Biochemist: A leucine on one of the target's helices lies against all three binding loops of this nanobody. What are the two proteins?

Structural biologist: The target is a 4'-phosphopantetheinyl transferase domain-containing protein from Daldinia. Every structure and outcome here is a model's prediction, not a bench measurement.

Biochemist: The target sequence is: MTPLRKFPFSFGVGTDICRIPRIYKFLTKDRGVKFVRRVLTQEEINAVRASSRVLEPVFIESSKPSNVNDEKEDPAILDAARFMAGRWAAKEAVIKACNIYRVTFHDIIITYEHQLAKSLRSKGSPSHPIADQNPSSSDSQEIEKPRQTSPPVAIIKGHGAEDMYGRLSISHDGDYAVATCVTFWGEPGS

The starting nanobody, numbered straight along its chain, is: QVQLQESGGGLVQAGGSLRLSCTYSGQISFNMAVGWFRQAPGKERETVATILVFFGATQYADAVKGRFTISRDNAKDTVYLEMNSLKPEDTAVYYCASLVANVGTVKVKNWGQGTQVTVSS

Structure prediction before any mutation:
């Protein structure tokens, strides 16, 4: 077998596709909270719950038996499954893009520019809340909905080395979530 | 490690304008920010403005909103603080600092040496 050459460019690529119904079963089958904590770091969970209600049906304890016997999917849990399938696919894409290193789901934080910016605002415990900096939603209806977020990015823990970074694109269609990751490797020592 | 060098401080009359520059070098990341901080005599160092150098998102202290503008020139690895309508209470040593933002946390990684801004009446 001929040894493969090291890829000569300072980046890696990965992609993954994830079935939403599979994730739905994880969220309803056992303890959905345990599944979410397996996939997302606590920092990610905190950020998502601060900015969106998508995971609340999983965390706010639901009467799961009420939905199961009718073969009818719970719309709120389905929305959570759609979200989690995207995050699963994204983290798998990151792992594949970093194929020369062992990277786990909890080594990866998926975030957005606005979440990073919000962290800057809260440094030093600013006294004034940025409370509902999208208050127009209630007054301005849908037209004042939040601007499109920047594409997501990945921060990949370096474990004593420098952290790595990746750009992500996540998409959903039908029963699937798909993600693609491009990472930027600094050559070690170079 | 990101190294930072401030320049542009000086003496200016009240109502005047001044531009500070912070040139940085070293490894940068998506979640790096540069912040301007200031410390007046007898007071604690306070945040003035921050910018995510990769994304461009900015943040301002209430006391400077509308008067100060933080910006970046990634081709020159430089962050600027344009200070307009200066008041005597803006007199301070101004520091730039590199910050690493994560979800829910921010850490200061390195400080510049500081540059004096004095606003006379």
């Amino acid at each position: 077998m001929t040894p493969l050459r090291k890829f000569p460019f300072s980046f890696g690529v990965g992609t993954d596709i994830c079935r939403i119904p599979r994730i739905y079963k994880f969220l309803t089958k056992d303890r959905g909270v345990k599944f979410v904590r397996r996939v997302l770091t606590q920092e990610e969970i905190n950020a998502v719950r601060a900015s969106s209600r998508v995971l609340e049906p999983v965390f706010i304890e639901s009467s799961k038996p009420s939905n199961v016997n009718d073969e009818k999917e719970d719309p709120a849990i389905l929305d959570a499954a759609r979200f989690m399938a995207g995050r699963w696919a994204a983290k798998e894409a990151v792992i594949k893009a970093c194929n020369i290193y062992r990277v786990t789901f909890h080594d990866i934080i998926i975030t957005y520019e606005h979440q990073l910016a919000k962290s800057l605002r809260s440094k030093g415990s600013p006294s004034h809340p940025i409370a509902d900096q999208n208050p127009s939603s209630s007054d301005s209806q849908e037209i004042e909905k939040p601007r499109q977020t920047s594409p997501p990015v990945a921060i990949i823990k370096g474990h004593g080395a420098e952290d790595m970074y990746g750009r992500l694109s996540i998409s959903h269609d039908g029963d699937y979530a798909v993600a693609t990751c491009v990472t930027f490797w600094g050559e070690p020592g170079s | 490690q990101v190294q930072l060098q401030e320049s542009g401080g000086g003496l200016v009359q009240a109502g005047g304008s001044l531009r500070l520059s912070c040139t940085y070098s070293g490894q940068i990341s998506f979640n790096m920010a540069v912040g301007w901080f200031r410390q007046a005599p007898g007071k604690e160092r306070e945040t003035v403005a921050t910018i995510l150098v990769f994304f461009g998102a900015t943040q301002y202290a209430d006391a400077v909103k509308g008067r100060f503008t933080i910006s970046r020139d990634n081709a020159k690895d430089t962050v600027y603080l344009e200070m307009n309508s200066l008041k005597p209470e803006d007199t301070a040593v101004y520091y730039c600092a590199s910050l690493v933002a994560n979800v829910g946390t921010v850490k200061v990684k390195n400080w510049g040496q500081g540059t004096q801004v004095t606003v006379s009446s």

Is A33L+L52K expected to enhance or reduce affinity?

Structural biologist: Expected to do neither, so the starting design stays. The binder's Ala33 in CDR1 touches that leucine, target Leu120, while Leu52 in CDR2 covers target Leu116, Ala117 and Leu120. Lysine seems a poor match for this greasy patch, and the mutant has no reliable pose, so the tie is unexplained.

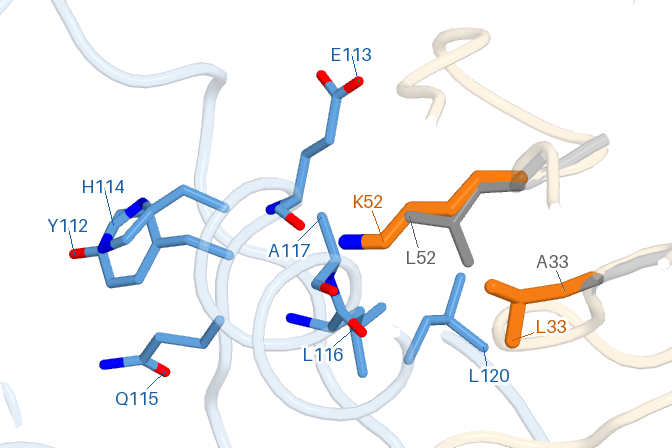
L52K and A33L overlaid on the earlier pose near target Leu116, Ala117 and Leu120, with old side chains gray, new ones orange and target residues blue. These views use one predicted model apiece and draw its polar contacts as dashes; the text goes by what most predictions agree on, which may be fewer bonds.

Biochemist: Tell me what A33L+V106H does to affinity.

Structural biologist: Lowers it, in the prediction. Ala33 and CDR3's Val106 both rest on target Leu120. Two larger side chains may crowd it, though the mutant's placement is uncertain.

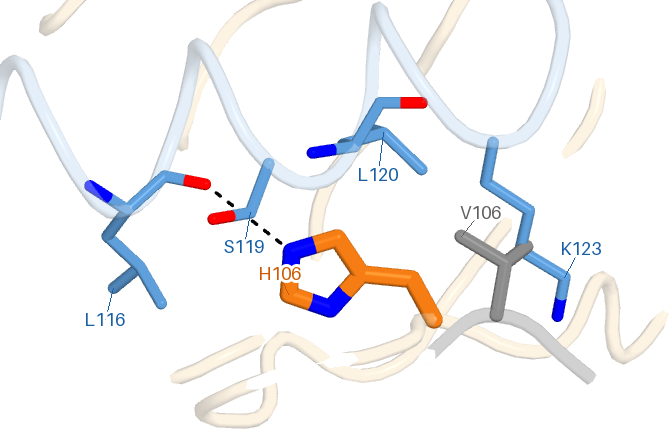
V106H beside target Leu116, Ser119 and Leu120.

Biochemist: What happens to affinity with L99F+N102K?

Structural biologist: Predicted affinity falls. In CDR3, Leu99 grazes target Leu120, and Asn102 hydrogen-bonds to target Ser119 through a backbone contact. Either added bulk or added charge could unsettle the loop, but there is no dependable pose to check.

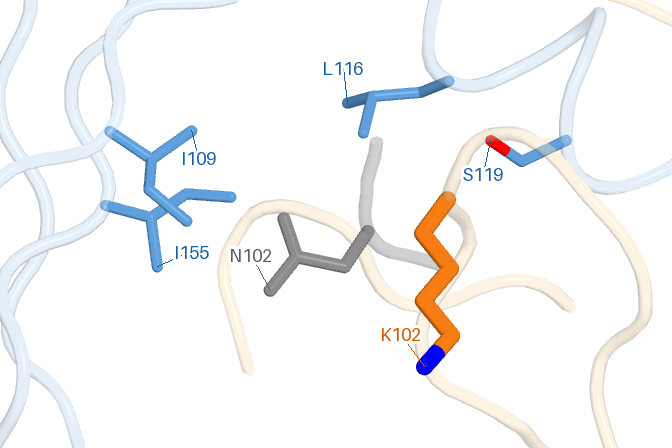
N102K superimposed on the earlier pose near target Ile109, Leu116 and Ser119.

Biochemist: Does binding survive S29I+A57G intact?

Structural biologist: No, it is predicted to weaken. CDR1's Ser29 lies against target Tyr165, and CDR2's Ala57 meets target Glu113 with packing and a backbone hydrogen bond. Glycine might loosen that backbone, but the new arrangement is unclear and isoleucine may contribute.

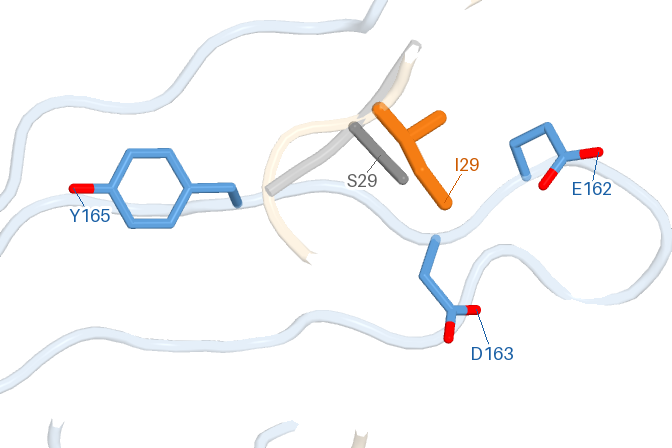
S29I near target Glu162, Asp163 and Tyr165.

Biochemist: What's your best estimate for G56W+N102Y?

Structural biologist: It weakens binding, by this estimate. CDR2's Gly56 only brushes target Glu113, and Asn102 holds the link to target Ser119. Two big aromatic rings may be hard to accommodate, and the model cannot settle on a pose.

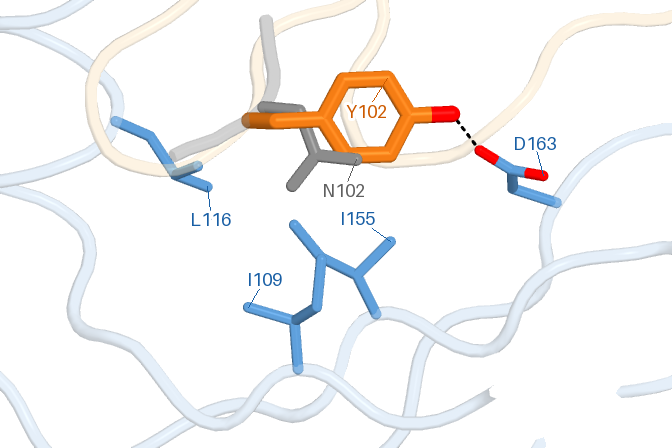
N102Y near target Ile109, Leu116 and Ile155.

Biochemist: Should we expect F30Q+V106A to enhance or reduce affinity?

Structural biologist: Expected to reduce it. CDR1's Phe30 spreads over target Val153, Tyr165, Gly166 and Arg167, and Val106 touches target Leu120. Both mutations give up nonpolar surface, a plausible cost, though the resulting contacts are unknown.

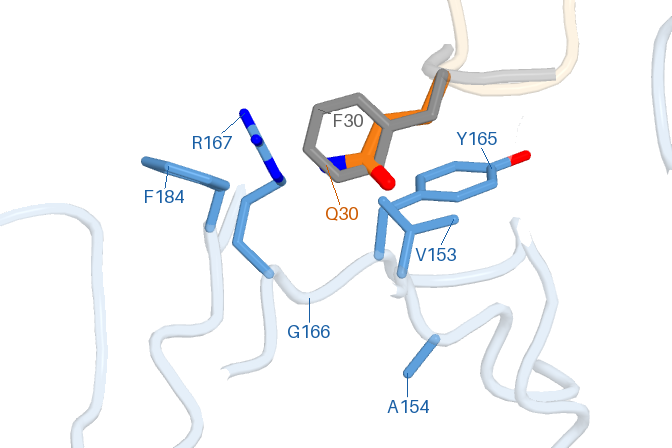
F30Q laid over the earlier pose beside target Val153, Tyr165 and Arg167.

Biochemist: Tell me what S29N+F30A does.

Structural biologist: Lowers modelled affinity, with no trustworthy pose. Both original residues lean on target Tyr165, and alanine cannot cover the strand surface as Phe30 does. Both mutants lacking that ring fare worse, suggesting it matters, although each carries another mutation.

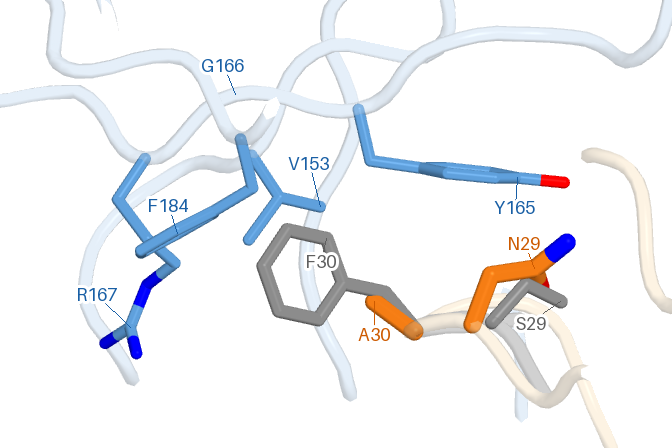
F30A and S29N overlaid on the earlier pose near target Val153, Tyr165 and Arg167.

Biochemist: What happens when L99R+A101V is introduced?

Structural biologist: Computed affinity falls. Leu99 skims target Leu120, and CDR3's Ala101 sits against target Leu116 and Leu120. Arginine would bring charge to a nonpolar patch, but with the pose unresolved I cannot separate its effect from valine's.

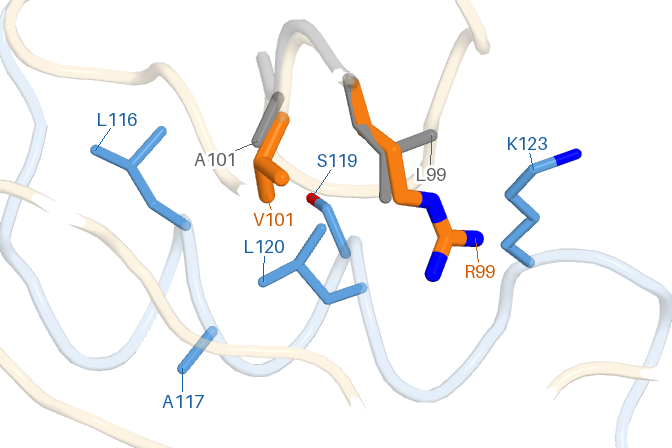
A101V and L99R placed on the earlier pose near target Leu116, Ser119 and Leu120.

Biochemist: Does binding survive F55S+V103I intact?

Structural biologist: Yes, it is predicted to be about unchanged, so we keep the starting design. In CDR2, serine retains Phe55's contact with target Glu113 but loses target Val153. In CDR3, Val103 touches target Glu43 and Ala47, whereas isoleucine reaches Ala47, Ile109 and Thr111. The pose shifts: Phe30 gains target Glu113, while Phe54 leaves target Arg167. Gains and losses may cancel.

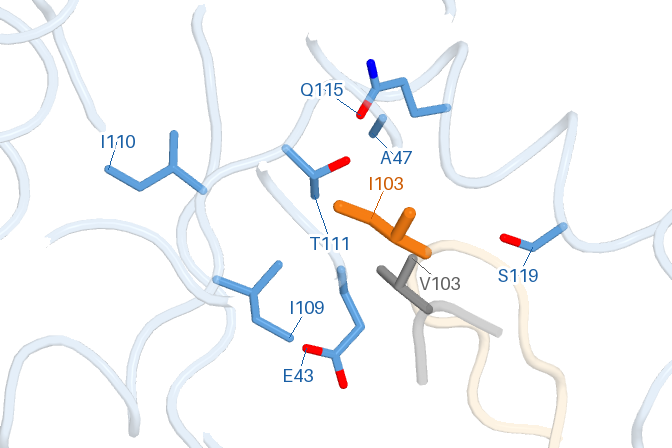
V103I among target Glu43, Ala47, Ile109 and Thr111.

Biochemist: Would you estimate that V100R+N102L strengthens, weakens or preserves binding?

Structural biologist: Strengthens it, by this estimate, making this the best design so far. CDR3's Val100 has no steady contact, but arginine forms a salt bridge with target Asp163. Leu102 keeps the backbone-mediated bond to target Ser119 and adds packing on target Ile155. Opposite charges meet and nonpolar surfaces pair up, so either mutation could help.

The pose also moves. The binder's Ser29 trades target Tyr165 for Asp163, Asn31 hydrogen-bonds to that aspartate, and Gln27 reaches target Glu162.

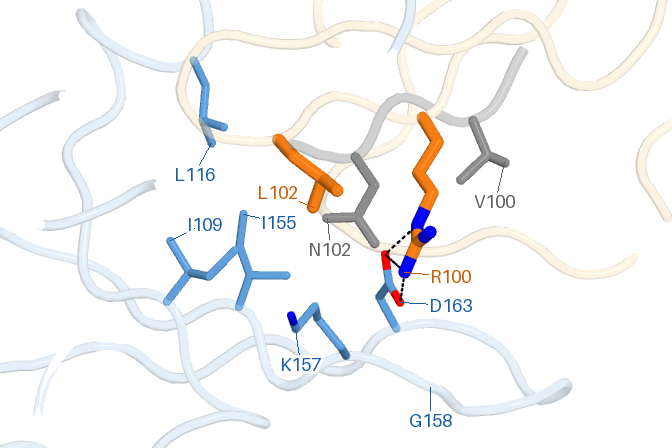
N102L and V100R near target Ile109, Ile155 and Asp163.

Biochemist: With those carried forward, is G26D+L52I expected to enhance or reduce affinity?

Structural biologist: Expected to reduce it. CDR1's Gly26 has no steady contact, while Leu52 still covers target Leu116, Ala117 and Leu120. Aspartate might strain the loop or be repelled by the target's acidic residues, or isoleucine might fit differently. The pose is too uncertain to say.

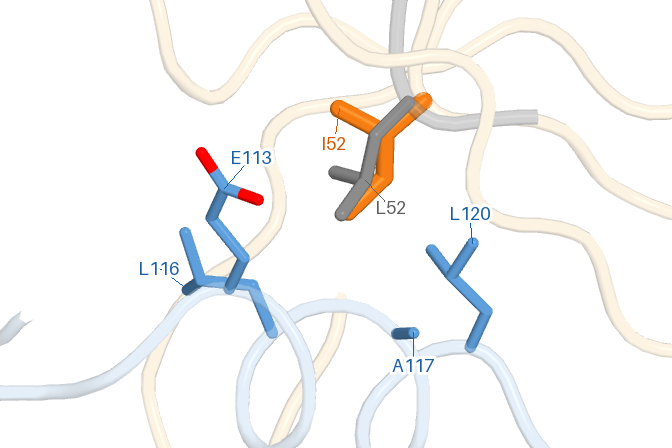
L52I facing target Leu116, Ala117 and Leu120.

Biochemist: Tell me what F55G does to affinity.

Structural biologist: Lowers it sharply, in the prediction, and no convincing pose remains. Phe55 now lies against target Glu113 and Tyr165. Since serine was tolerated in an earlier pair, the trouble may be having no side chain at all, or a more flexible CDR2.

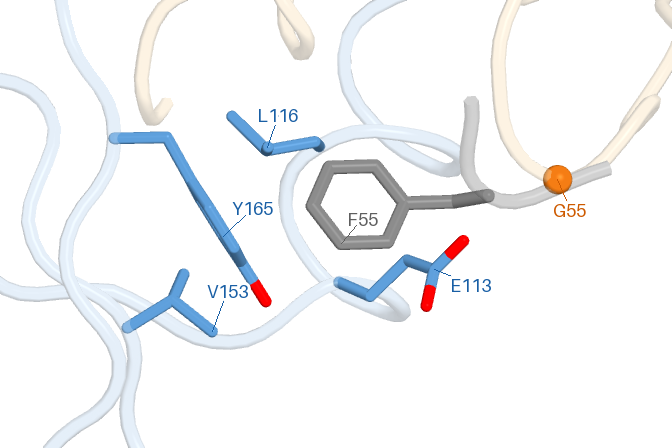
F55G near target Glu113, Leu116 and Tyr165.

Biochemist: What happens with I28L+A101T?

Structural biologist: Predicted affinity holds steady, so neither is kept. CDR1's residue 28 swaps a glancing contact with target Glu187 for one with Glu162. Threonine, like Ala101 in the best design so far, only skims target Leu116, Leu120 and Ile155. A pose shift brings Val103 onto target Ala47, but neither new side chain engages firmly.

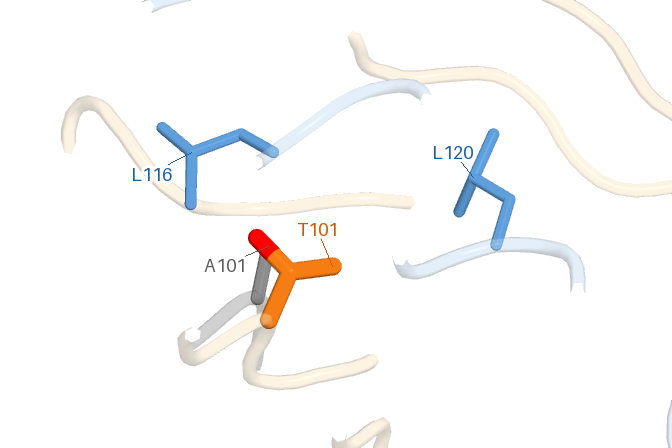
A101T beside target Leu116 and Leu120.

Biochemist: Does binding survive I51P+G104R intact?

Structural biologist: No, it is predicted to weaken greatly, and the model cannot place the mutant reliably. CDR2's Ile51 hardly meets target Leu120, but proline could distort the backbone next to Leu52. CDR3's Gly104 makes a backbone hydrogen bond to target Ser119, a close approach that arginine might obstruct.

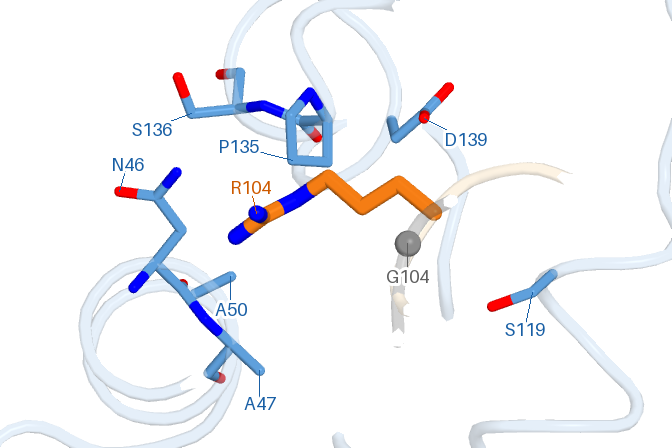
G104R superimposed on the earlier pose near target Asn46, Ala47 and Ser119.

Biochemist: Could you give me your best estimate for A101V+V103I?

Structural biologist: It strengthens binding, by this estimate, and becomes the best design so far. Valine turns Ala101's light touch into real packing on target Leu116. Ile103 keeps Val103's contacts with target Ile109 and Thr111 and adds Glu43, Glu44 and Ala47. As the pose adjusts, Val108 meets target Pro126.

Modestly larger nonpolar side chains probably fill the space better. Each appeared earlier without a gain, so the partner mutation or the surrounding design seems to matter.

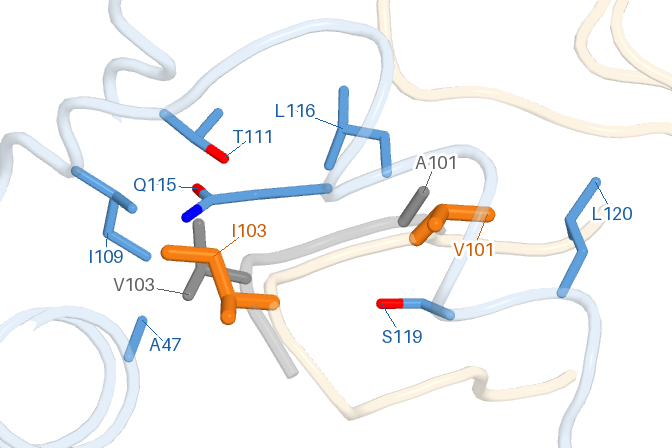
V103I and A101V near target Ala47, Ile109, Thr111 and Leu116.

Biochemist: Building on that, is F55V expected to enhance or reduce affinity?

Structural biologist: Expected to enhance it, so it is kept. Phe55 by now touches only target Glu113, and valine preserves that contact. In the shifted pose, Phe30 gains target Glu113, Ile155 and Arg167, though some contacts go, including Leu102's with target Ile155. A compact side chain may let Phe30 settle in while still supporting CDR2, which would also fit serine being tolerated and glycine faring poorly.

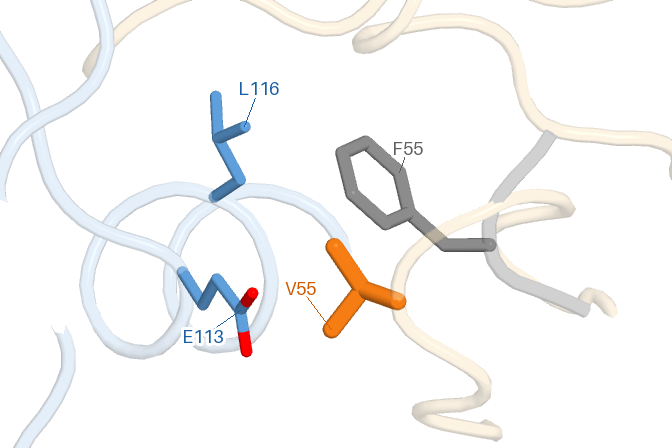
F55V beside target Glu113 and Leu116.

Biochemist: Which design is best overall?

Structural biologist: The one carrying F55V+V100R+A101V+N102L+V103I. It is predicted to bind far better than the start, with a confidently modelled interface. Its sequence is: QVQLQESGGGLVQAGGSLRLSCTYSGQISFNMAVGWFRQAPGKERETVATILVFVGATQYADAVKGRFTISRDNAKDTVYLEMNSLKPEDTAVYYCASLRVLIGTVKVKNWGQGTQVTVSS

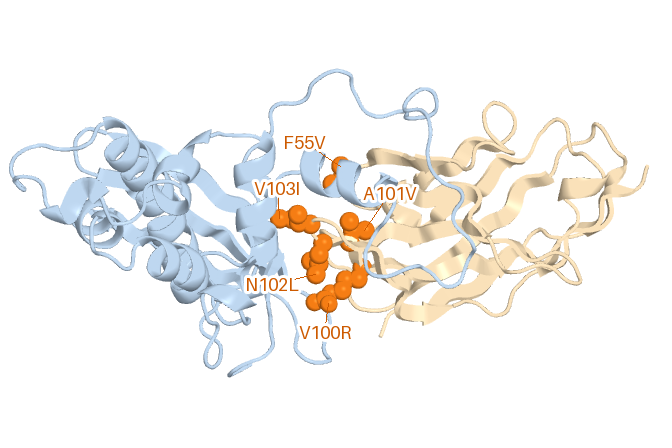
The final complex, with the target pale blue, the binder pale orange and side chains that differ from the start as orange spheres.

Biochemist: So what does this target want from a binder?

Structural biologist: The predictions favor nonpolar cover for the target's helix at Leu116, Ala117 and Leu120, supplied by the binder's Leu52 and Val101. They favor aromatic Phe30 across target Val153, Ile155, Tyr165 and Arg167, with compact valine at binder position 55. In CDR3, Leu102 and Ile103 pack on target Ile109, while Leu102 and tiny Gly104 make backbone-mediated bonds to target Ser119. Positive charge suits the acidic loop, where the binder's Arg100 pairs with target Asp163 and its Lys109 with target Glu162.

The clearest thing to avoid is glycine at binder position 55. With less certainty, because the mutations come in pairs, the predictions also disfavor losing the ring at 30, proline at 51, arginine at 104, and bulky aromatic or charged residues at 99 and 102.